Client: The site on my target is a mostly helical surface where hydrocarbon side chains lie among acidic and other polar ones. How does a binder cover the greasy part without burying a charge that has no partner? The target is a RelE/ParE family toxin from a type II toxin-antitoxin system of Myxococcota, and the binder is a nanobody.

Target sequence: MKRTLRVLPDAEAELQSAAMWYEEKRRGLGIEFVAVVDRAFQSVLENPEACPVWRPDRPYRKRLLKRFPYVVFFSVDAATVEIVAVAHAKRRPGYWLDRRR

Starting nanobody: EVQLVESGGGLVQPGGSLRLSCAASGRLFILFYMGWFRQAPGKGRELVASISAGDSGRYYPDSVEGRFTISRDNAKRMVYLQMNSLRAEDTAVYYCAATLLPIDEDNLDYWGQGTQVTVSS

Consultant: Every structure and outcome here comes from prediction, with no binding measured. Numbering runs sequentially along each chain, without an antibody scheme.

At the start, the binder's CDR1 meets the target's hydrophobic L15, V34, V37 and F41 and the acidic E12 and D38. CDR3 lies along the target's A19, M20, E23 and E24, and both loops reach target I31. All substitutions are in the binder. Each candidate is compared with the parent, the best design so far, and replaces it only by scoring above it.

Client: What happens with F32V and Y110F?

Consultant: Predicted affinity decreases sharply, and the candidate has no reliable placement on the target. In the parent, binder F32 and Y110 both rest against target I31. Valine shortens one side chain and phenylalanine removes the other's hydroxyl, so their separate costs are unknown.

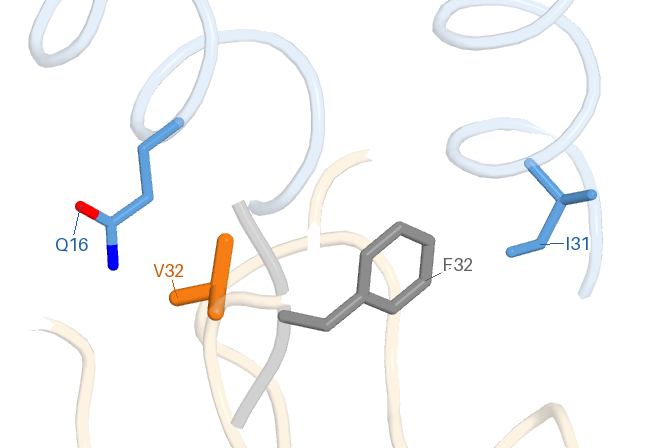
F32V near target Q16 and I31, with the old side chain gray, the new one orange and target residues blue. Only one of the repeated predictions is pictured each time, with dashes for its possible hydrogen bonds; the text goes by what most predictions agree on, which may be fewer bonds.

Client: And L28V with L100F?

Consultant: This candidate scores far below the parent, with no trustworthy binding geometry. Binder L28 in CDR1 normally covers target V34, V37, D38 and F41, while L100 in CDR3 fits among target A19, E23, G30, I31 and V34. Both replacements are hydrophobic, which suggests that shape matters at one or both positions.

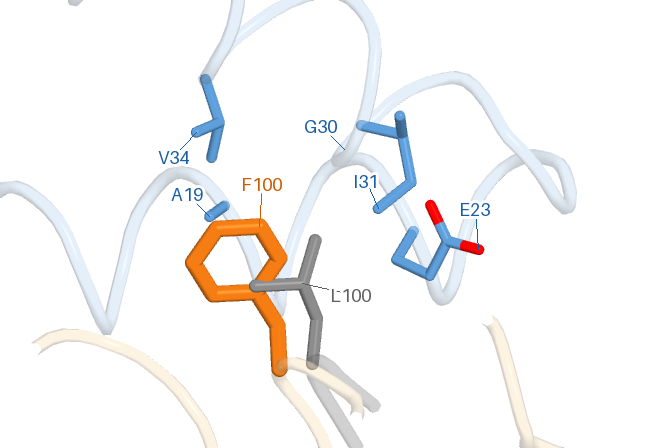
L100F among target A19, E23, G30, I31 and V34.

Client: How about L28F and E105T?

Consultant: The pair is predicted to be harmful. Binder F28 keeps the leucine's partners and adds target L15, but binder L31 loses target V34. Position 105 in CDR3 has no lasting contact either way. The larger ring may displace its neighbor, though an indirect effect of E105T is also possible.

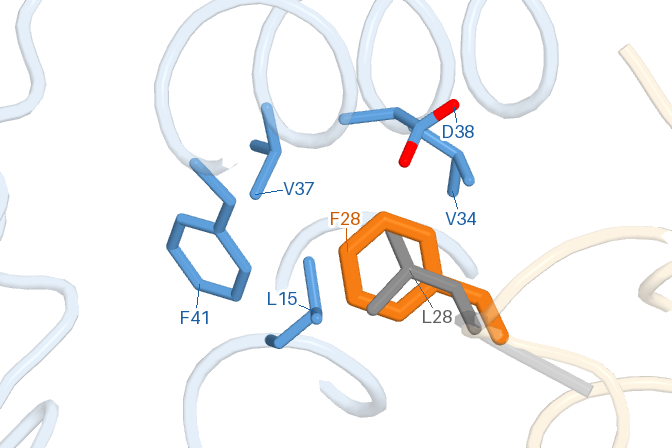
L28F with target L15, V34, V37, D38 and F41.

Client: What do R27L and F32S do in CDR1?

Consultant: They are predicted to be very harmful, leaving the binder's position uncertain. The parent's R27 forms a salt bridge with target D38, hydrogen-bonds to its backbone and to target Q42, and lies against target F41. Leucine cannot make those polar bonds, and serine at 32 takes a ring away from target I31. Either loss could matter.

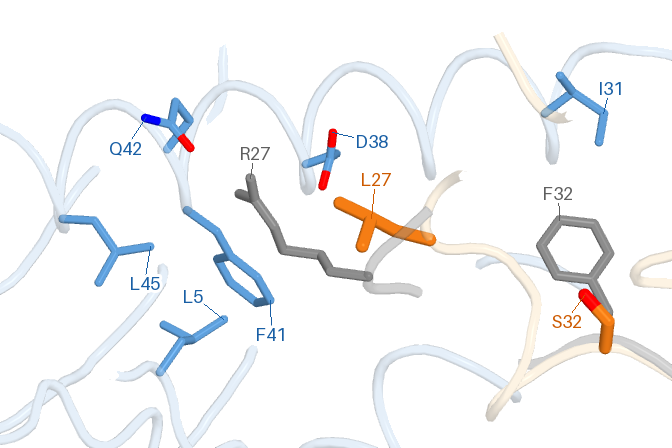
R27L and F32S near target I31, D38, F41 and Q42.

Client: Suppose L28F comes with L31I.

Consultant: That is predicted to be harmless, scoring about level with the parent, which stays. Binder F28 again reaches target L15, and binder R27 gains target L5. Binder I31 keeps the leucine's contacts with target L15 and Q16 but lets go of V34. The gains and the loss may cancel.

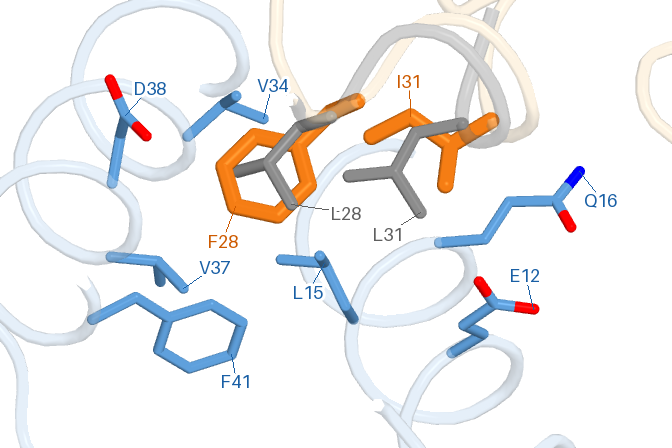
L28F and L31I with target L15, Q16, V34 and F41.

Client: What about D109R and Y110F in CDR3?

Consultant: There is a large decrease in predicted affinity, and no dependable model of the complex. Binder D109 touches target I31 and sits near the like-charged target E23, so a positive residue looks attractive on paper. Arginine is much longer, however, and may not fit. Y110F has now appeared in another heavy loss and could also be responsible.

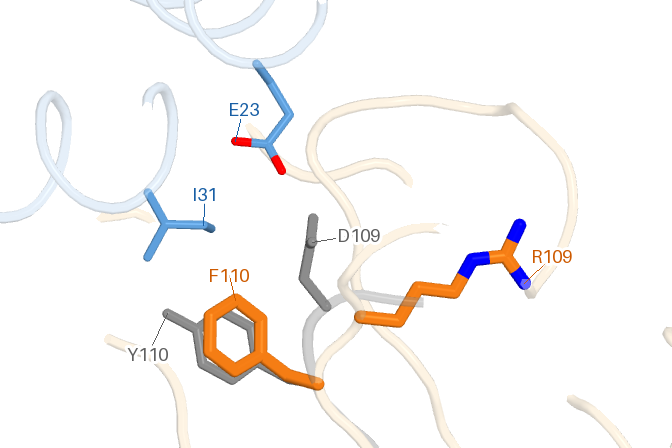
D109R and Y110F beside target E23 and I31.

Client: And F32G alone?

Consultant: It scores far below the parent, and the binder no longer settles into a credible position. This isolates binder F32, whose ring lies against target I31. Glycine removes that cover and loosens the backbone, so the ring may support the loop as well as the interface.

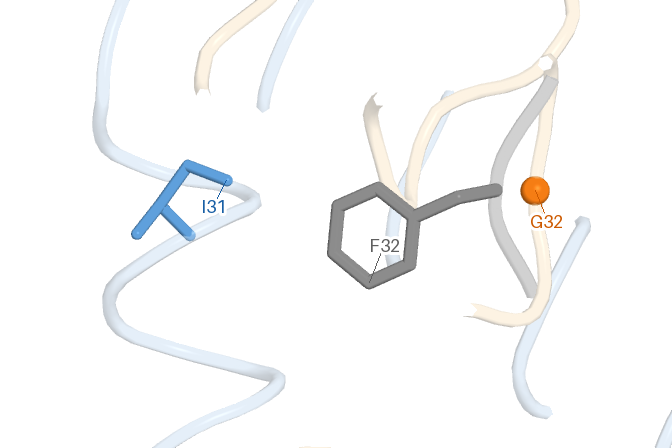
F32G beside target I31.

Client: How do L31H and P102W fare?

Consultant: Predicted affinity decreases steeply, with the docking unresolved. Binder L31 lies against target L15, Q16 and V34, a largely nonpolar spot that may suit histidine poorly. Binder P102 only grazes target M20, but tryptophan adds bulk and removes proline's restraint on CDR3. The two effects cannot be separated.

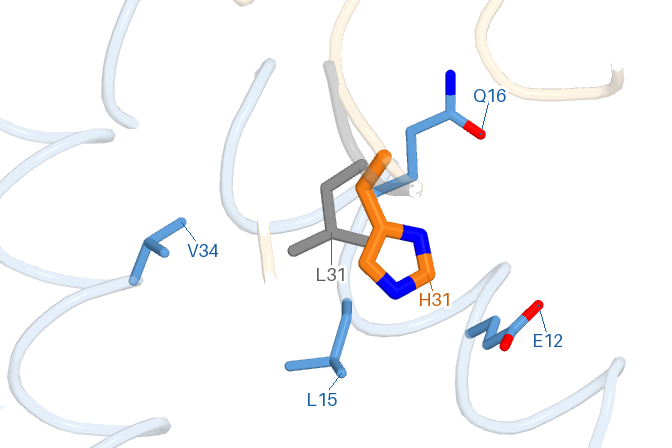
L31H near target E12, L15, Q16 and V34.

Client: What of L100S with L101Y?

Consultant: The combination is predicted to be strongly harmful and yields no convincing complex. Serine is too small and polar to reproduce binder L100's cover of target A19, I31 and V34. Tyrosine puts a broad ring where binder L101 meets target M20, E23 and E24. Both could disturb how CDR3 sits.

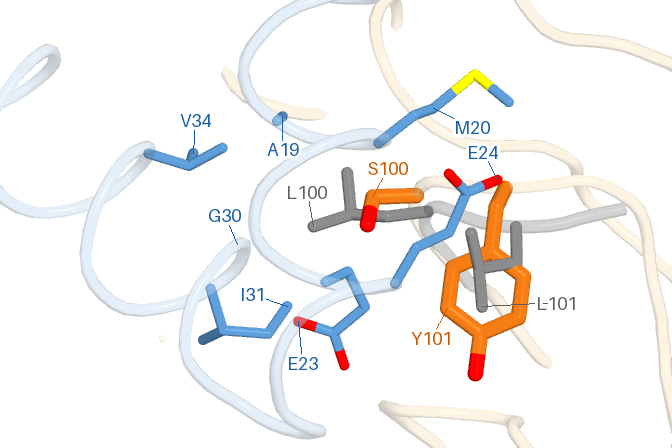
L100S and L101Y along target A19, M20, E23, E24, I31 and V34.

Client: And I103P in the same loop?

Consultant: Predicted affinity increases, and I103P is carried forward in the new parent. Neither residue at binder position 103 holds a persistent contact with the target, so contacts do not explain the gain. Proline restricts the backbone and might favor the bound shape of CDR3.

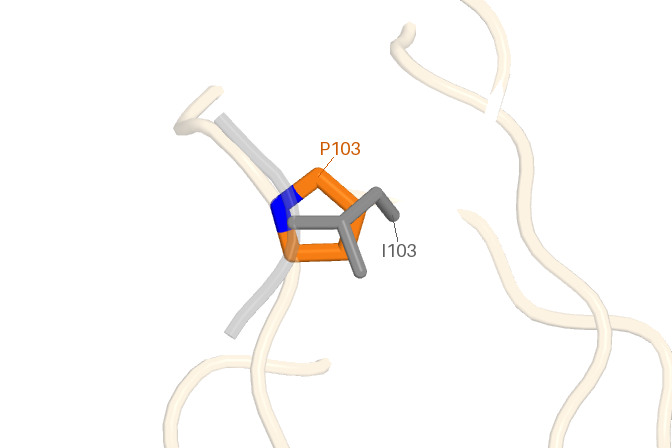
I103P, with no target residue close enough to be drawn.

Client: What happens with R27E and N107L?

Consultant: The candidate scores far below the parent, and its placement is unreliable. Glutamate at binder position 27 would face target D38 with a like charge, replacing a salt bridge with repulsion. That seems the likelier cause, since binder N107 only brushes the target's own R27, but N107L is not excluded.

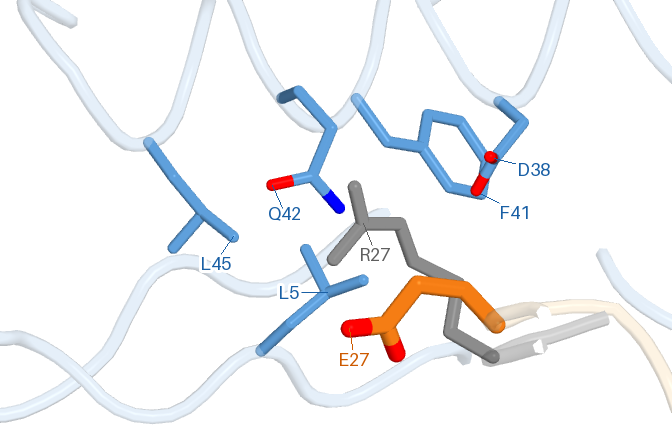
R27E near target D38, F41 and Q42.

Client: And L28F with L108W?

Consultant: Together they are predicted to be very harmful. Binder F28 adds target L15 as before, and binder R27 gains target L5. In CDR3, W108 loses the leucine's faint contact with target R27. Binder D109 gains a salt bridge to that arginine, but binder D106 loses its backbone hydrogen bond to it, and binder L100 leaves target A19 and E23. The tryptophan may be shifting the loop.

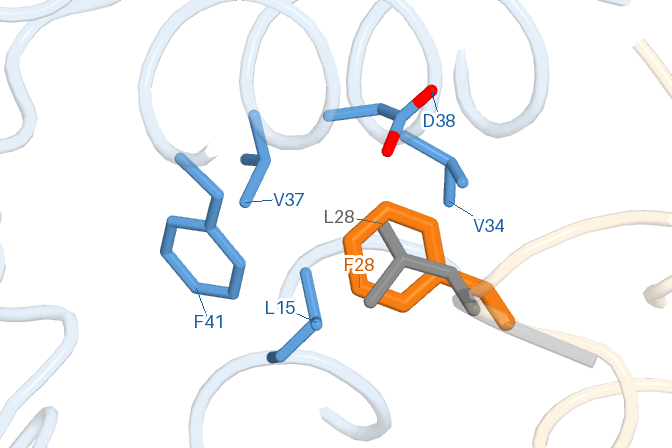
L28F against target L15, V34, V37, D38 and F41.

Client: How about I30S and L31I in CDR1?

Consultant: This candidate scores above the parent, so both substitutions are kept. Binder I30 merely rested against target E12, whereas serine hydrogen-bonds to it, a natural match for a carboxylate. Binder I31 retains target L15, Q16 and V34 and adds E12, while binder L28 trades target V37 for L15. The new bond is a plausible contributor, but neither substitution appears alone.

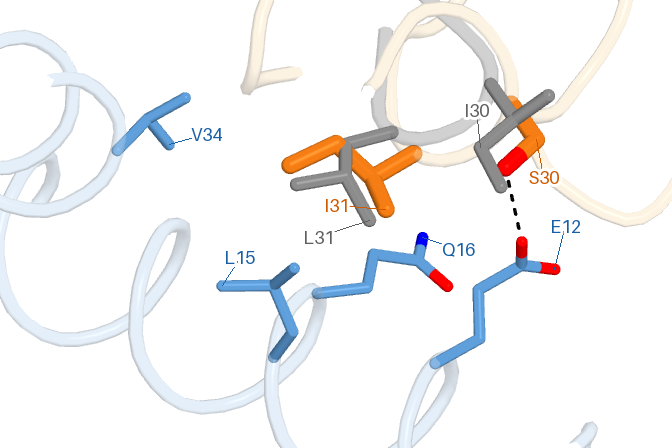
I30S and L31I with target E12, L15, Q16 and V34.

Client: What does R27F do?

Consultant: Predicted affinity decreases. Phenylalanine keeps none of binder R27's contacts with target D38, F41 and Q42, and binder L28 also loses target L15 and F41. Since this substitution stands alone, it suggests that the arginine's polar bonds hold this end of CDR1 in place, which a ring cannot do.

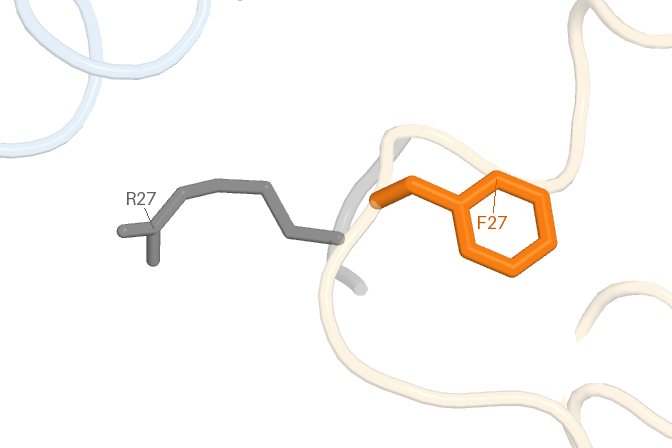
R27F, with no target residue near enough to appear.

Client: And P102G with N107D?

Consultant: That pair scores below the parent. Binder D107 turns a marginal contact with target R27 into a salt bridge, and binder R27 gains a hydrogen bond to the backbone of target D38, though it fits less closely against Q42. Binder L100 loses target V34. Position 102 stays clear of the target, but glycine may loosen CDR3.

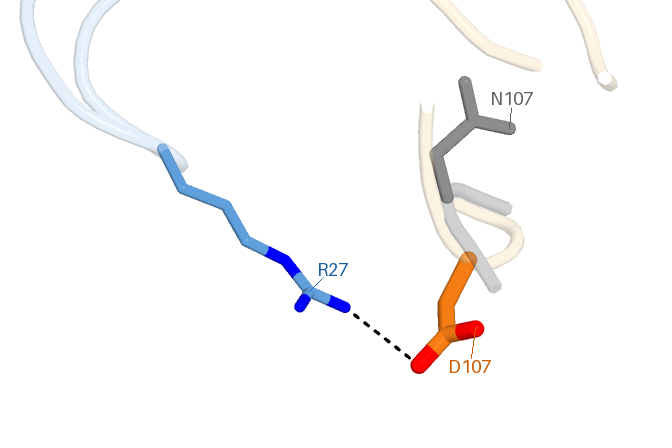
N107D beside target R27.

Client: What about L28N and L101Y?

Consultant: They are predicted to be severely harmful, with no well-defined bound arrangement. Asparagine puts a polar amide where binder L28 covers target L15, V34 and F41, probably without good hydrogen-bonding partners. L101Y, facing target M20, E23 and E24, also featured in an earlier large loss and may share the blame.

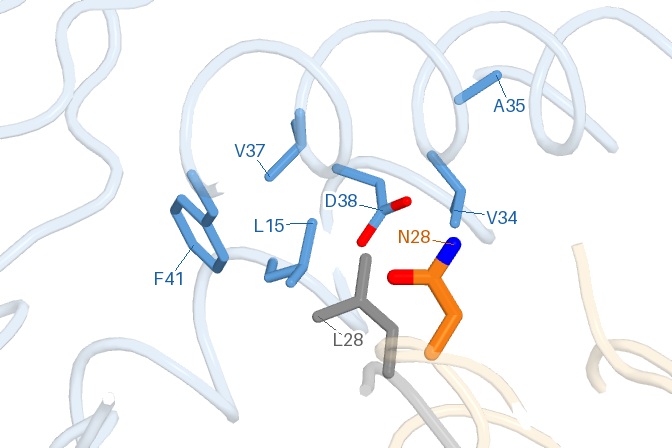
L28N among target L15, V34, V37, D38 and F41.

Client: How do F32W and D109R compare?

Consultant: They score far below the parent. Binder W32 makes firmer contact with target I31, but binder R109 now lies near target R27, exchanging one like-charge pairing for another. Binder R27 loses target F41, binder L28 loses target V34, and binder L100 loses target E23. Added bulk, repulsion or both may be unsettling the loops.

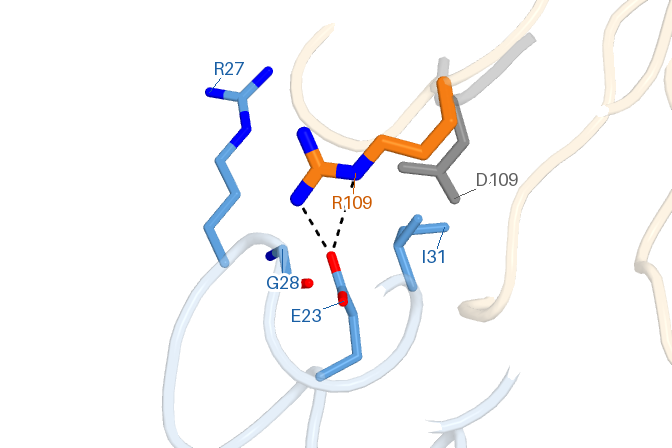
D109R near target E23, R27 and I31.

Client: And Y33S with D109N?

Consultant: These are predicted to be helpful, and both enter the parent. Binder N109 keeps the contact with target I31 and hydrogen-bonds to target E23, where aspartate brought a like charge. The neutral amide plausibly suits a spot between an acid and an arginine. Binder S33 gives up the tyrosine's glancing contacts with target Q16 and M20, and binder L101 loses M20 too. Neither substitution can take sole credit.

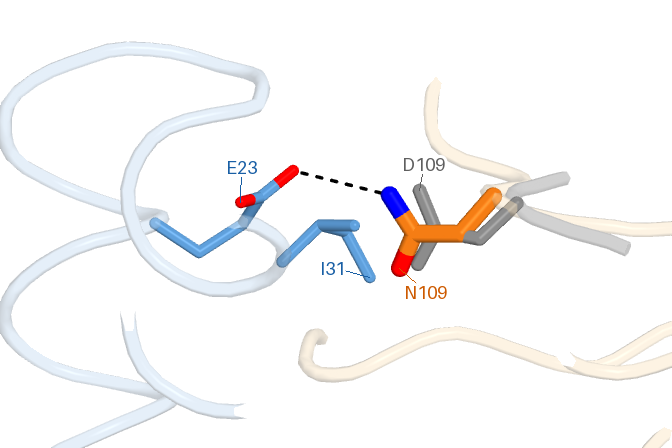
D109N with target E23 and I31.

Client: What happens with L28F and N107D?

Consultant: Predicted affinity decreases. Binder F28 adds target V37, binder R27 adds target L5, and binder D107 again forms a salt bridge with target R27. However, binder A53 in CDR2 loses target Q16, and binder L100 loses target V34, as in the other candidate with N107D. The new contacts may come at the expense of the existing fit.

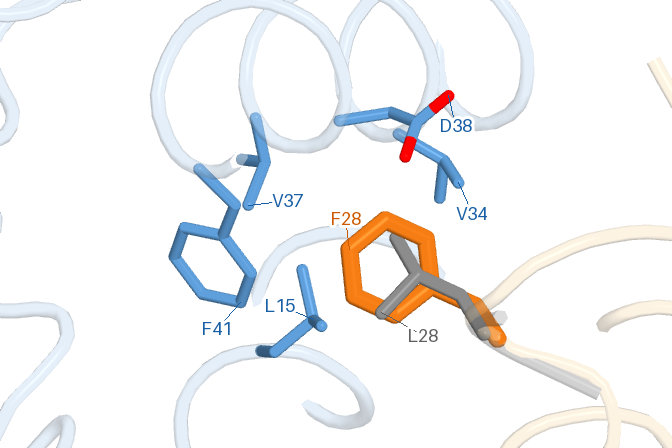
L28F beside target L15, V34, V37, D38 and F41.

Client: Which design is best overall?

Consultant: The one carrying I30S, L31I, Y33S, I103P and D109N. It scores far above the start, and its interface is predicted with confidence.

Final nanobody: EVQLVESGGGLVQPGGSLRLSCAASGRLFSIFSMGWFRQAPGKGRELVASISAGDSGRYYPDSVEGRFTISRDNAKRMVYLQMNSLRAEDTAVYYCAATLLPPDEDNLNYWGQGTQVTVSS

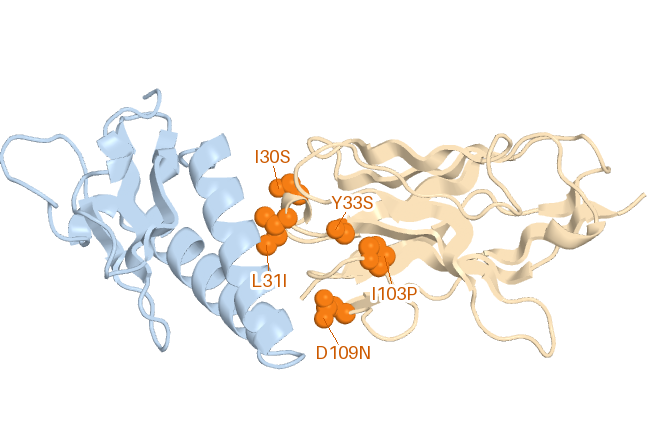
The final complex, with the target pale blue, the binder pale orange and side chains that differ from the start as orange spheres.

Client: So what does this target want from a binder?

Consultant: The predictions favor a closely fitted hydrophobic center with matched polar groups around it. In the center, they favor leucine at binder 28 against target L15, V34 and F41, isoleucine or leucine at 31 against target L15, Q16 and V34, and leucine at 100 among target A19, I31 and V34. Binder F32 and Y110 cover target I31, and binder L101 lies along target E23 and E24.

Around that center, they favor arginine at binder 27 for target D38 and Q42, a small hydrogen-bond donor at 30 for target E12, and a neutral amide at 109 for target E23. Away from the target, proline is preferred at 103. Only positions 27, 32 and 103 are tested singly, so the other preferences are less certain.

The predictions weigh against removing the binder's arginine at 27 or its ring at 32, against polar replacements for its central leucines, and against arginine at 109. No candidate with a larger side chain at 28 or a new salt bridge to target R27 scores above its parent, so extra contacts deserve caution when they disturb the fit already there.